Interviewer: The site on this target, a three-helix bundle dimerization domain-containing protein from the Terrabacteria group, mixes a tryptophan and aliphatic side chains with threonines, histidines and acids. A binder has to cover the greasy parts without stranding the polar groups it takes out of water.

The target sequence is: MTAESTASNHVLMPSSDEIRRLEELPDRLAQRFPAISTWTITTIVHEVHHGFDGRPVREFVPLLVERVAARQLVSAVR

The starting antibody Fv is: VH: QITLKESGPTLVKPTQTLTLTCTFSGFSLSAFSVLISWIRQPPGKALEWLASIQSDDRKFYNPSLKSRLTVTKDTSKNQVVLTMTNMDPVDTATYYCARVRLHAFAYWGQGTLVTVSS VL: DIQMTQSPSSLSTSVGDRVTITCRASQDISNYLAWYQQKPGKAPKLLIYDASSLHSGVASRFSGSGSGTDFTFTISSLQPEDVATYFCQQLMSNPLTFGQGTKLEIK

Here is the predicted structure of the unmutated complex.
């Protein structure tokens, strides 16, 4: 229990490159979904990103977050 | 364990500026996906969202109050600060800070009652 | 602005009864709706998010349903500790808005 939390802290931290790419997503997605507020888009990106917490392979996380968030946003406008 | 706590004055005179601080633990503003909001509730009335701030400094304000509100953060202290200008007796309310998760206000502070009176 | 209208504004019923509260949005909010419980002197507590998802640690007698504009919150068997005010809230559009609340009492 506690040992796992200690060991996983280093693996769970996103890189600065991952963070930089994620910070661009709400504005990019807002251009595709102008009927949805930036607040809502931001929260969707955040929750999708939380779904990748603890994953050891992170190279494609920003791409996957964008794809999953876009799918949810398509559903929200239908 | 996630906790949030509001602090600041409990009595403010009309026209004065209110400054409230939210201090939290169990998560850090250095993380990408942290969103903290301020919500108020006048006695016996509905909740009203005021403002939100993200860990990357993106800010969101209730348009009806935007000219009176400023939200800022201090990452090193794990604090978010709300400033509301030109207070009026109708602004008497319990003020809450909350963390957004799950597309909802998932974690709330205890709230602080602010009374605006001469 | 999206207005959230709850019905009823109050209700009084017996332990063990099924309780139903409705919430109507003035515009389509998809499933971006939350339900909160608030006891006197306390902060709201999140019960349901995304219209129908039960928050961790919340009793299974609570449920939510609906999408679009019409949403329902249900307590399958009312317990004494469920005496509270219940609020819906939309998270689709700014400003974020709450219903006026439903005060639930026991006869």
């Amino acid at each position: 229990m506690t040992a796992e939390s200690t060991a996983s802290n280093h693996v769970l931290m996103p890189s600065s490159d991952e963070i930089r790419r994620l910070e661009e997503l709400p504005d990019r997605l807002a251009q595709r979904f102008p009927a949805i507020s930036t607040w809502t888009i931001t929260t969707i990106v955040h929750e999708v990103h939380h779904g990748f917490d603890g994953r050891p392979v992170r190279e494609f996380v920003p791409l996957l977050v964008e794809r999953v968030a876009a799918r949810q946003l398509v559903s929200a406008v239908r | 364990q996630i906790t949030l706590k509001e602090s600041g004055p409990t009595l403010v005179k009309p026209t004065q500026t209110l400054t409230l601080t939210c201090t939290f633990s169990g998560f850090s503003l250095s993380a990408f996906s942290v969103l903290i909001s301020w919500i108020r509730q006048p006695p016996g009335k509905a909740l009203e969202w005021l403002a939100s701030i993200q860990s990357d400094d993106r800010k969101f304000y209730n348009p009806s109050l935007k000219s009176r509100l400023t939200v800022t953060k201090d990452t090193s202290k794990n604090q978010v600060v709300l400033t509301m200008t030109n207070m009026d007796p109708v602004d008497t309310a319990t003020y809450y800070c909350a963390r957004v998760r799950l597309h909802a206000f998932a974690y709330w502070g205890q709230g602080t009652l602010v009374t605006v009176s001469s | 602005d999206i207005q959230m209208t709850q019905s009823p504004s109050s209700l009084s019923t017996s332990v063990g009864d099924r309780v139903t509260i409705t919430c109507r949005a003035s515009q389509d909010i998809s499933n971006y709706l939350a339900w909160y419980q608030q006891k006197p002197g306390k902060a709201p507590k999140l019960l349901i998010y995304d219209a129908s998802s039960l928050h961790s640690g919340v009793a299974s007698r609570f449920s939510g349903s609906g999408s679009g504009t019409d949403f329902t919150f249900t307590i399958s068997s009312l317990q004494p500790e469920d005496v509270a005010t219940y609020f819906c809230q939309q998270l689709m559009s700014n400003p974020l808005t709450f219903g006026q609340g439903t005060k639930l009492e026991i006869k």

How do they meet?

Designer: Every structure and binding effect here is a computational prediction, with no experimental measurement behind it. HC and LC mark the binder's heavy and light chains, each numbered sequentially rather than by an antibody scheme. Residues from both surround target W39, HC F32 lies against a patch that includes target I19, L22 and H49, and HC R58 and R101 form salt bridges with target D27 and E47, respectively.

Interviewer: What does HC R101→Q, in CDR-H3, do?

Designer: The variant ranks about level with the start, which remains the working design. Arginine lies against target E47 and H50 and pairs with the acid, while neutral glutamine only grazes E47. Other contacts shift too: HC S33 lets go of target H50, and HC F105 meets target W39. Such gains may offset the lost salt bridge.

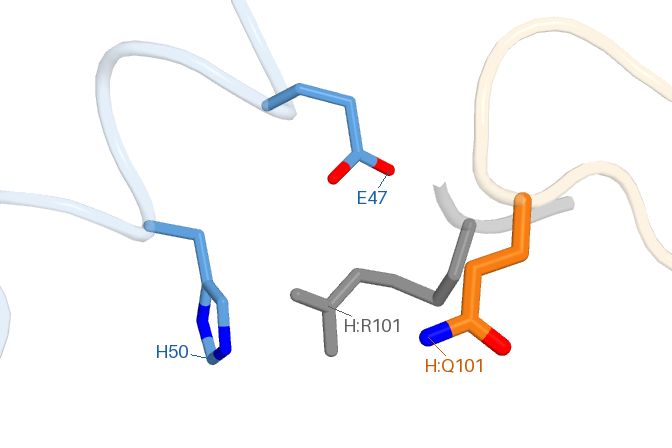
HC R101→Q is shown near target E47 and H50, with the old side chain gray, the new one orange and target residues blue. Only one of the repeated predictions is pictured each time, with dashes for its possible hydrogen bonds; only those that persist from model to model count as bonds in the text.

Interviewer: And HC S33→G, in CDR-H1?

Designer: Predicted affinity rises, and the mutation joins the working design. Serine rests against target H46 and H50, with a backbone hydrogen bond to H50. Glycine gives up that packing, and its backbone bonds to H46 instead. Having no side chain, it may let the loop settle more comfortably beside these histidines.

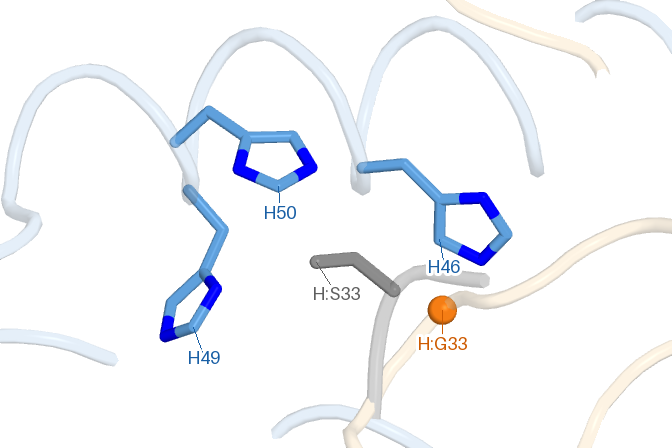
HC S33→G is shown with target H46, H49 and H50.

Interviewer: How does HC F60→L, in CDR-H2, fare?

Designer: It ranks far lower, so phenylalanine stays. The ring spans target T38, W39 and T42, whereas leucine keeps only W39. The hydrogen bond from HC S52 to target W39 also goes, as does the contact of LC M92 with target I36. Hydrophobicity alone seems insufficient here, and a broad, flat ring probably covers this stretch of helix better than a branched chain.

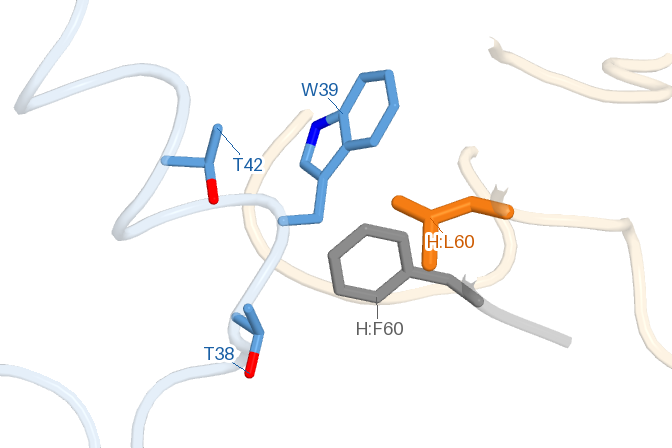
HC F60→L appears beside target T38, W39 and T42.

Interviewer: What about HC R58→K in CDR-H2 together with HC V100→L in CDR-H3?

Designer: The pair is predicted to weaken binding greatly, and neither is kept. In the working design, the arginine pairs with target D27 and the valine sits against target W39. The variant cannot be placed reliably on the target, so its contacts offer no explanation. Lysine changes the reach of the charge and leucine adds bulk, but either or both could be responsible.

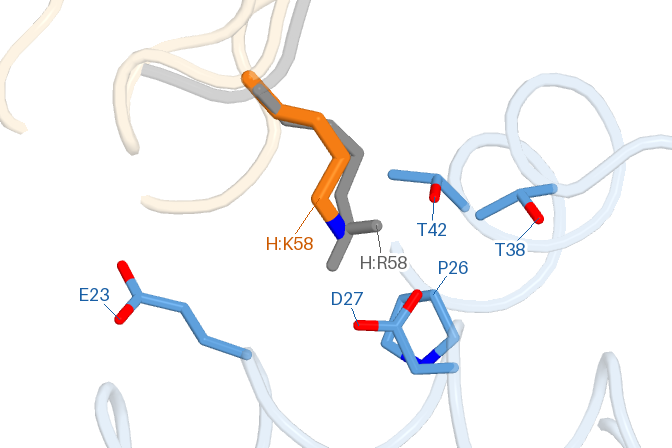
HC R58→K is drawn with target residues including E23, P26 and D27.

Interviewer: Suppose HC Q54→S in CDR-H2 comes with LC L96→M in CDR-L3.

Designer: That variant ranks higher, and both mutations are carried forward. Glutamine lies against target H46 and hydrogen-bonds to it, while serine hardly reaches it. Methionine, like leucine, contacts target W39. Among the other shifts, the backbone bond of HC G33 moves from target H46 to H50, HC R58 meets target P26, and HC S52 loses its bond to target W39. Serine may relieve crowding, or flexible methionine may fit the tryptophan better; the pair doesn't separate these possibilities.

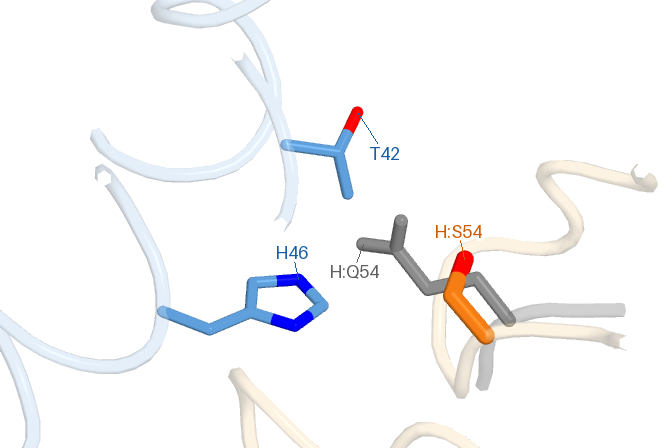
HC Q54→S is shown alongside target T42 and H46.

Interviewer: What follows from HC L35→V in CDR-H1 plus LC S93→D in CDR-L3?

Designer: Predicted affinity falls, and the pair is set aside. Valine still touches target W39, as leucine does. Aspartate makes a hydrogen bond to target S37, where serine only skims the surface. The contacts don't account for the drop. A shorter side chain might fill the space by the tryptophan less well, or the new charge might cost more to desolvate than its bond repays.

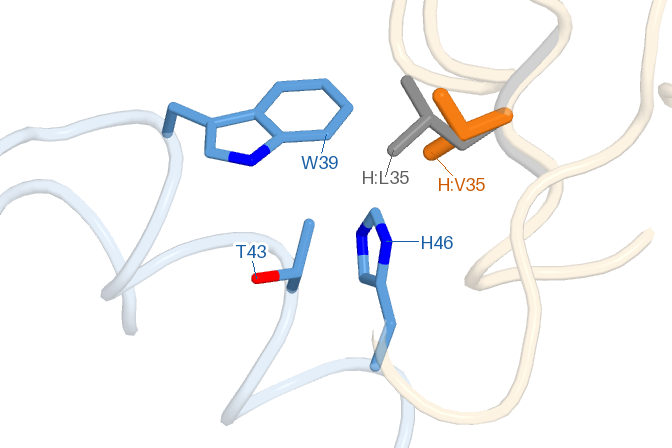
HC L35→V appears with target W39, T43 and H46.

Interviewer: How about HC H103→I, in CDR-H3?

Designer: The predicted effect is positive, so isoleucine enters the working design. Histidine lies against target T43 and E47, while isoleucine settles on target I44, a plausible gain from matching aliphatic surfaces. Around it, HC V100 reaches target T43, HC F105 meets target W39, and HC S52 regains its bond to that tryptophan, although HC F32 loses target V45. The benefit may therefore be spread across the interface.

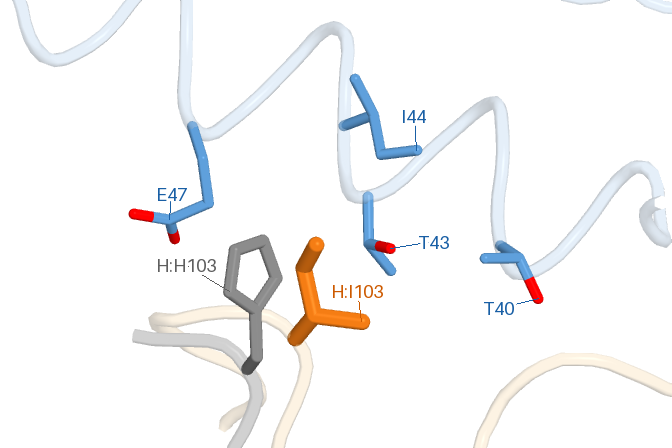
HC H103→I is shown with target T40, T43, I44 and E47.

Interviewer: In CDR-L1, what happens with LC Y32→L?

Designer: Predicted affinity is essentially unchanged, and tyrosine stays. Its ring covers target T40, I44 and A76, whereas leucine merely brushes T40. That coverage apparently adds little here, so a visible contact need not be an important one.

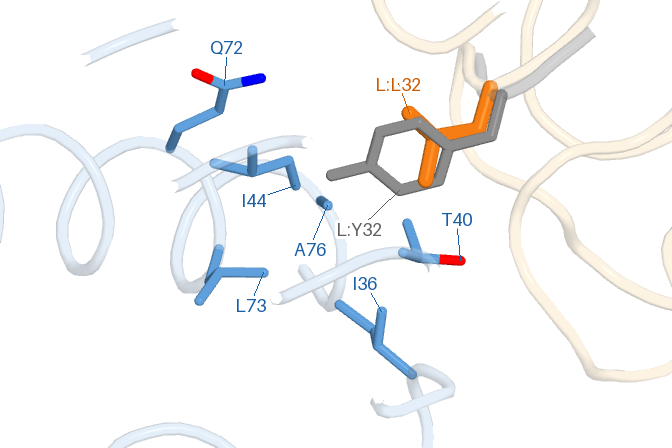
LC Y32→L is drawn with target residues including T40, I44 and A76.

Interviewer: And HC V100→I, in CDR-H3?

Designer: It ranks lower, so valine is retained. Both side chains contact target W39 and T43, but the variant loses a hydrogen bond from LC S30 to the backbone of target A76. The extra carbon gains no new partner and may crowd a snug space, nudging the binder enough to disturb that bond.

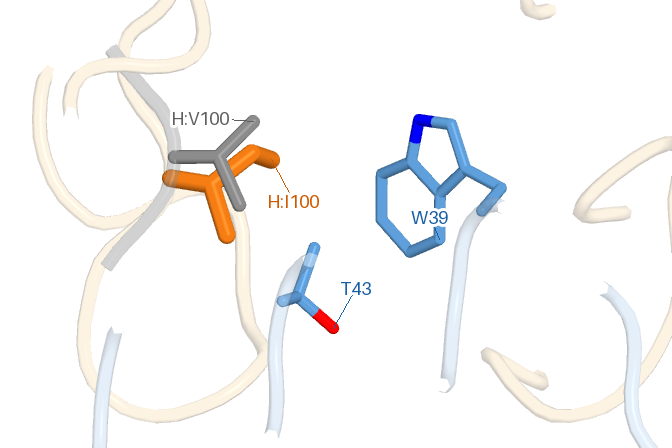
HC V100→I appears beside target W39 and T43.

Interviewer: Where does HC D56→E, in CDR-H2, rank?

Designer: About level with the working design, which keeps aspartate. Aspartate sits against target E23, putting like charges close together. The longer glutamate still touches E23 but avoids the close charge approach and hydrogen-bonds to target H46. HC R58 gains target T42, while HC F32 loses target E23, so the changes may cancel.

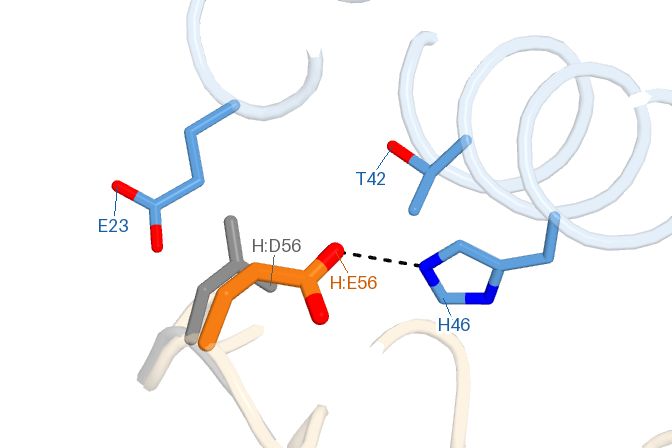
HC D56→E is shown with target E23, T42 and H46.

Interviewer: What does LC S93→L do in CDR-L3?

Designer: The predicted effect is neutral, and it isn't adopted. Serine makes glancing contact with target S37 and T40, and leucine adds only an equally faint touch on target A35. The larger hydrophobic side chain seems to find nowhere to bury itself.

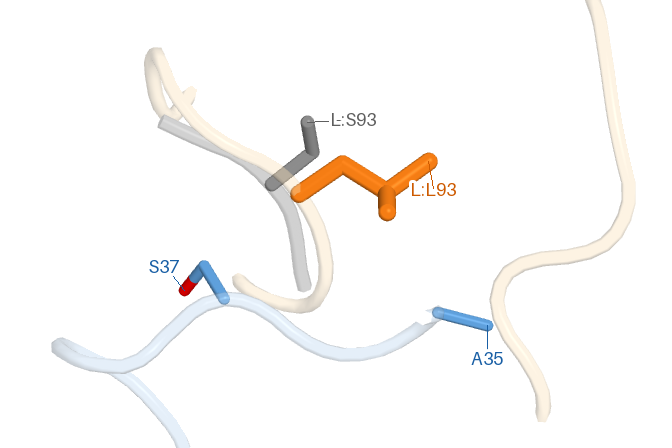
LC S93→L appears near target A35 and S37.

Interviewer: And HC R99→H, at the base of CDR-H3?

Designer: The ranking hardly moves, so arginine remains. It only grazes target H50, and histidine has no consistent contact with the target. Neither appears to contribute much directly.

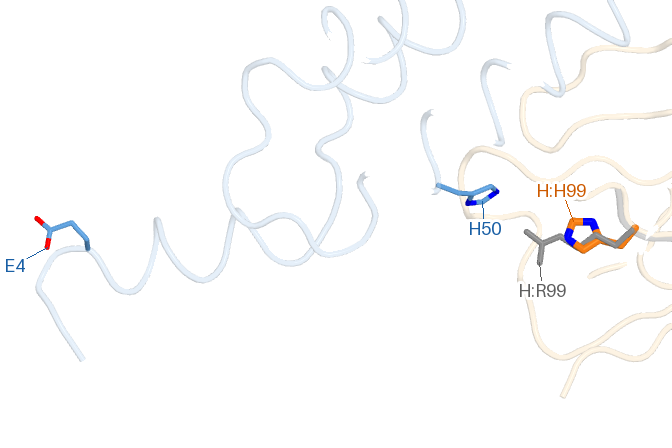
HC R99→H is drawn with target E4 and H50.

Interviewer: Back in CDR-H2, what about HC D56→H?

Designer: Predicted affinity holds about steady, and the working design is unchanged. Histidine removes the like-charge pairing with target E23 while touching both it and target I19. HC R58 also gains a salt bridge to target E23 and contact with T42. These changes look favorable and don't explain the flat result. Together with the glutamate variant, this suggests the repulsion costs little, perhaps because water screens it.

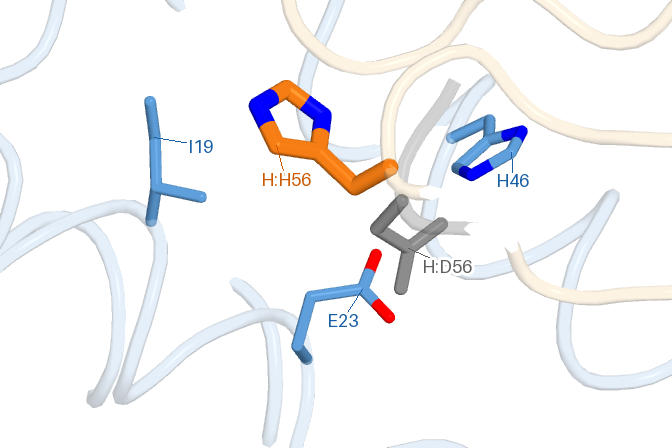
HC D56→H is shown beside target I19, E23 and H46.

Interviewer: How does HC L35→I, in CDR-H1, compare?

Designer: It ranks about the same, and leucine is kept. Moving the branch point trades contact with target W39 for target H46. HC F60 also loses target T42, and LC S30 its bond to the backbone of target A76. The new packing may compensate for those losses.

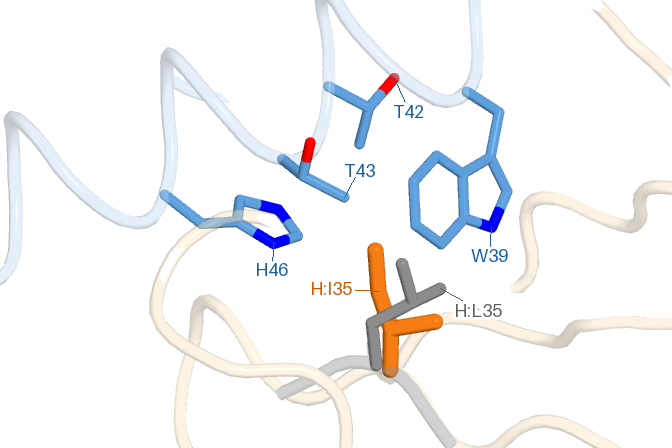
HC L35→I appears with target W39, T42, T43 and H46.

Interviewer: And next door, HC V34→Q?

Designer: There is no clear change in predicted binding, so valine stays. It lightly brushes target H46, and glutamine does the same to H46 and H50. The amide finds no hydrogen-bond partner on the target, which may be why the added polarity achieves little.

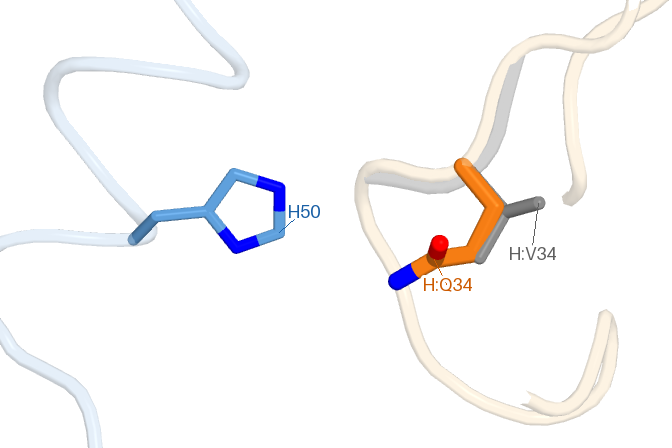
HC V34→Q is shown near target H50.

Interviewer: What about combining HC I103→L in CDR-H3 with LC Y32→V in CDR-L1?

Designer: The predicted effect is negative, and both are left out. Leucine keeps isoleucine's contact with target I44 and adds T43, which HC V100 then loses. Valine makes no lasting target contact where tyrosine covers T40, I44 and A76. Both original side chains meet target I44, so changing them together may loosen that patch, but neither mutation can be blamed alone.

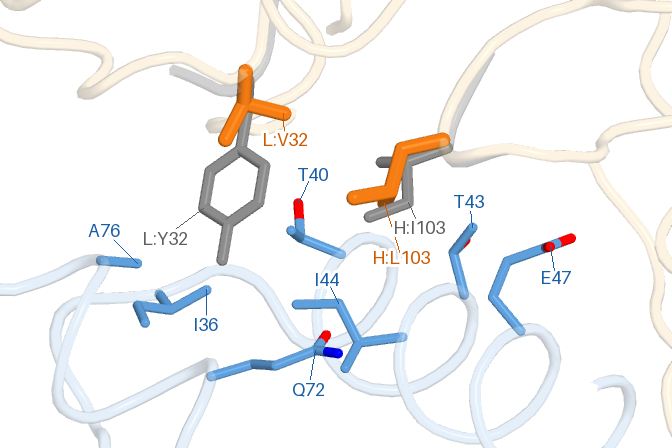
HC I103→L and LC Y32→V are drawn with target residues including T40, T43, I44 and A76.

Interviewer: What does LC Y32→I do by itself?

Designer: It ranks alongside the working design, which retains tyrosine. Isoleucine rests on target T40 and gives up I44 and A76. As with leucine, an aliphatic side chain seems able to stand in for the ring, at least while HC I103 is present.

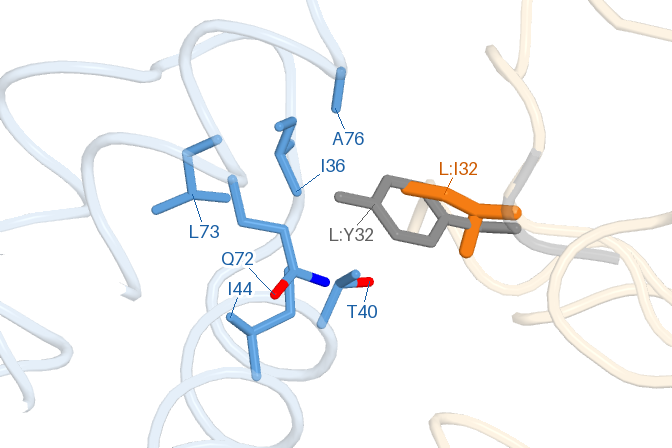
LC Y32→I is shown with target residues including I36, T40, I44 and A76.

Interviewer: Which design comes out best overall?

Designer: The one carrying HC S33→G, HC Q54→S, HC H103→I and LC L96→M. It ranks far higher than the start, and its interface is predicted with confidence.

Its sequence is: VH: QITLKESGPTLVKPTQTLTLTCTFSGFSLSAFGVLISWIRQPPGKALEWLASISSDDRKFYNPSLKSRLTVTKDTSKNQVVLTMTNMDPVDTATYYCARVRLIAFAYWGQGTLVTVSS VL: DIQMTQSPSSLSTSVGDRVTITCRASQDISNYLAWYQQKPGKAPKLLIYDASSLHSGVASRFSGSGSGTDFTFTISSLQPEDVATYFCQQLMSNPMTFGQGTKLEIK

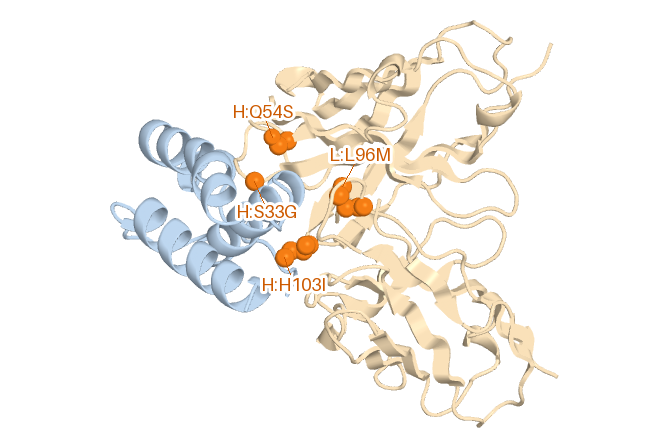
The whole final complex is shown with the target pale blue, the binder pale orange and the side chains that differ from the start as orange spheres.

Interviewer: So what does this target want from a binder?

Designer: The predictions favor a closely fitted enclosure for target W39, with an aromatic ring at HC 60 and a compact valine at HC 100. HC L35, HC F105, LC L91 and LC M96 complete it, and HC S52 supplies a hydrogen bond. They also favor glycine at HC 33 beside the target histidines, isoleucine at HC 103 against target I44, and HC S54 with LC M96 as a pair. HC F32, the HC R58 salt bridge and backbone bonds from CDR-H3 and CDR-L3 persist, though no variant isolates their worth.

The single mutations tried at HC 34, 35, 56, 99 and 101 and at LC 32 and 93 make little predicted difference. The predictions argue against leucine at HC 60, isoleucine at HC 100, and the pairings of HC K58 with HC L100, HC V35 with LC D93, and HC L103 with LC V32. Near the tryptophan, even a conservative change of shape can lower predicted affinity.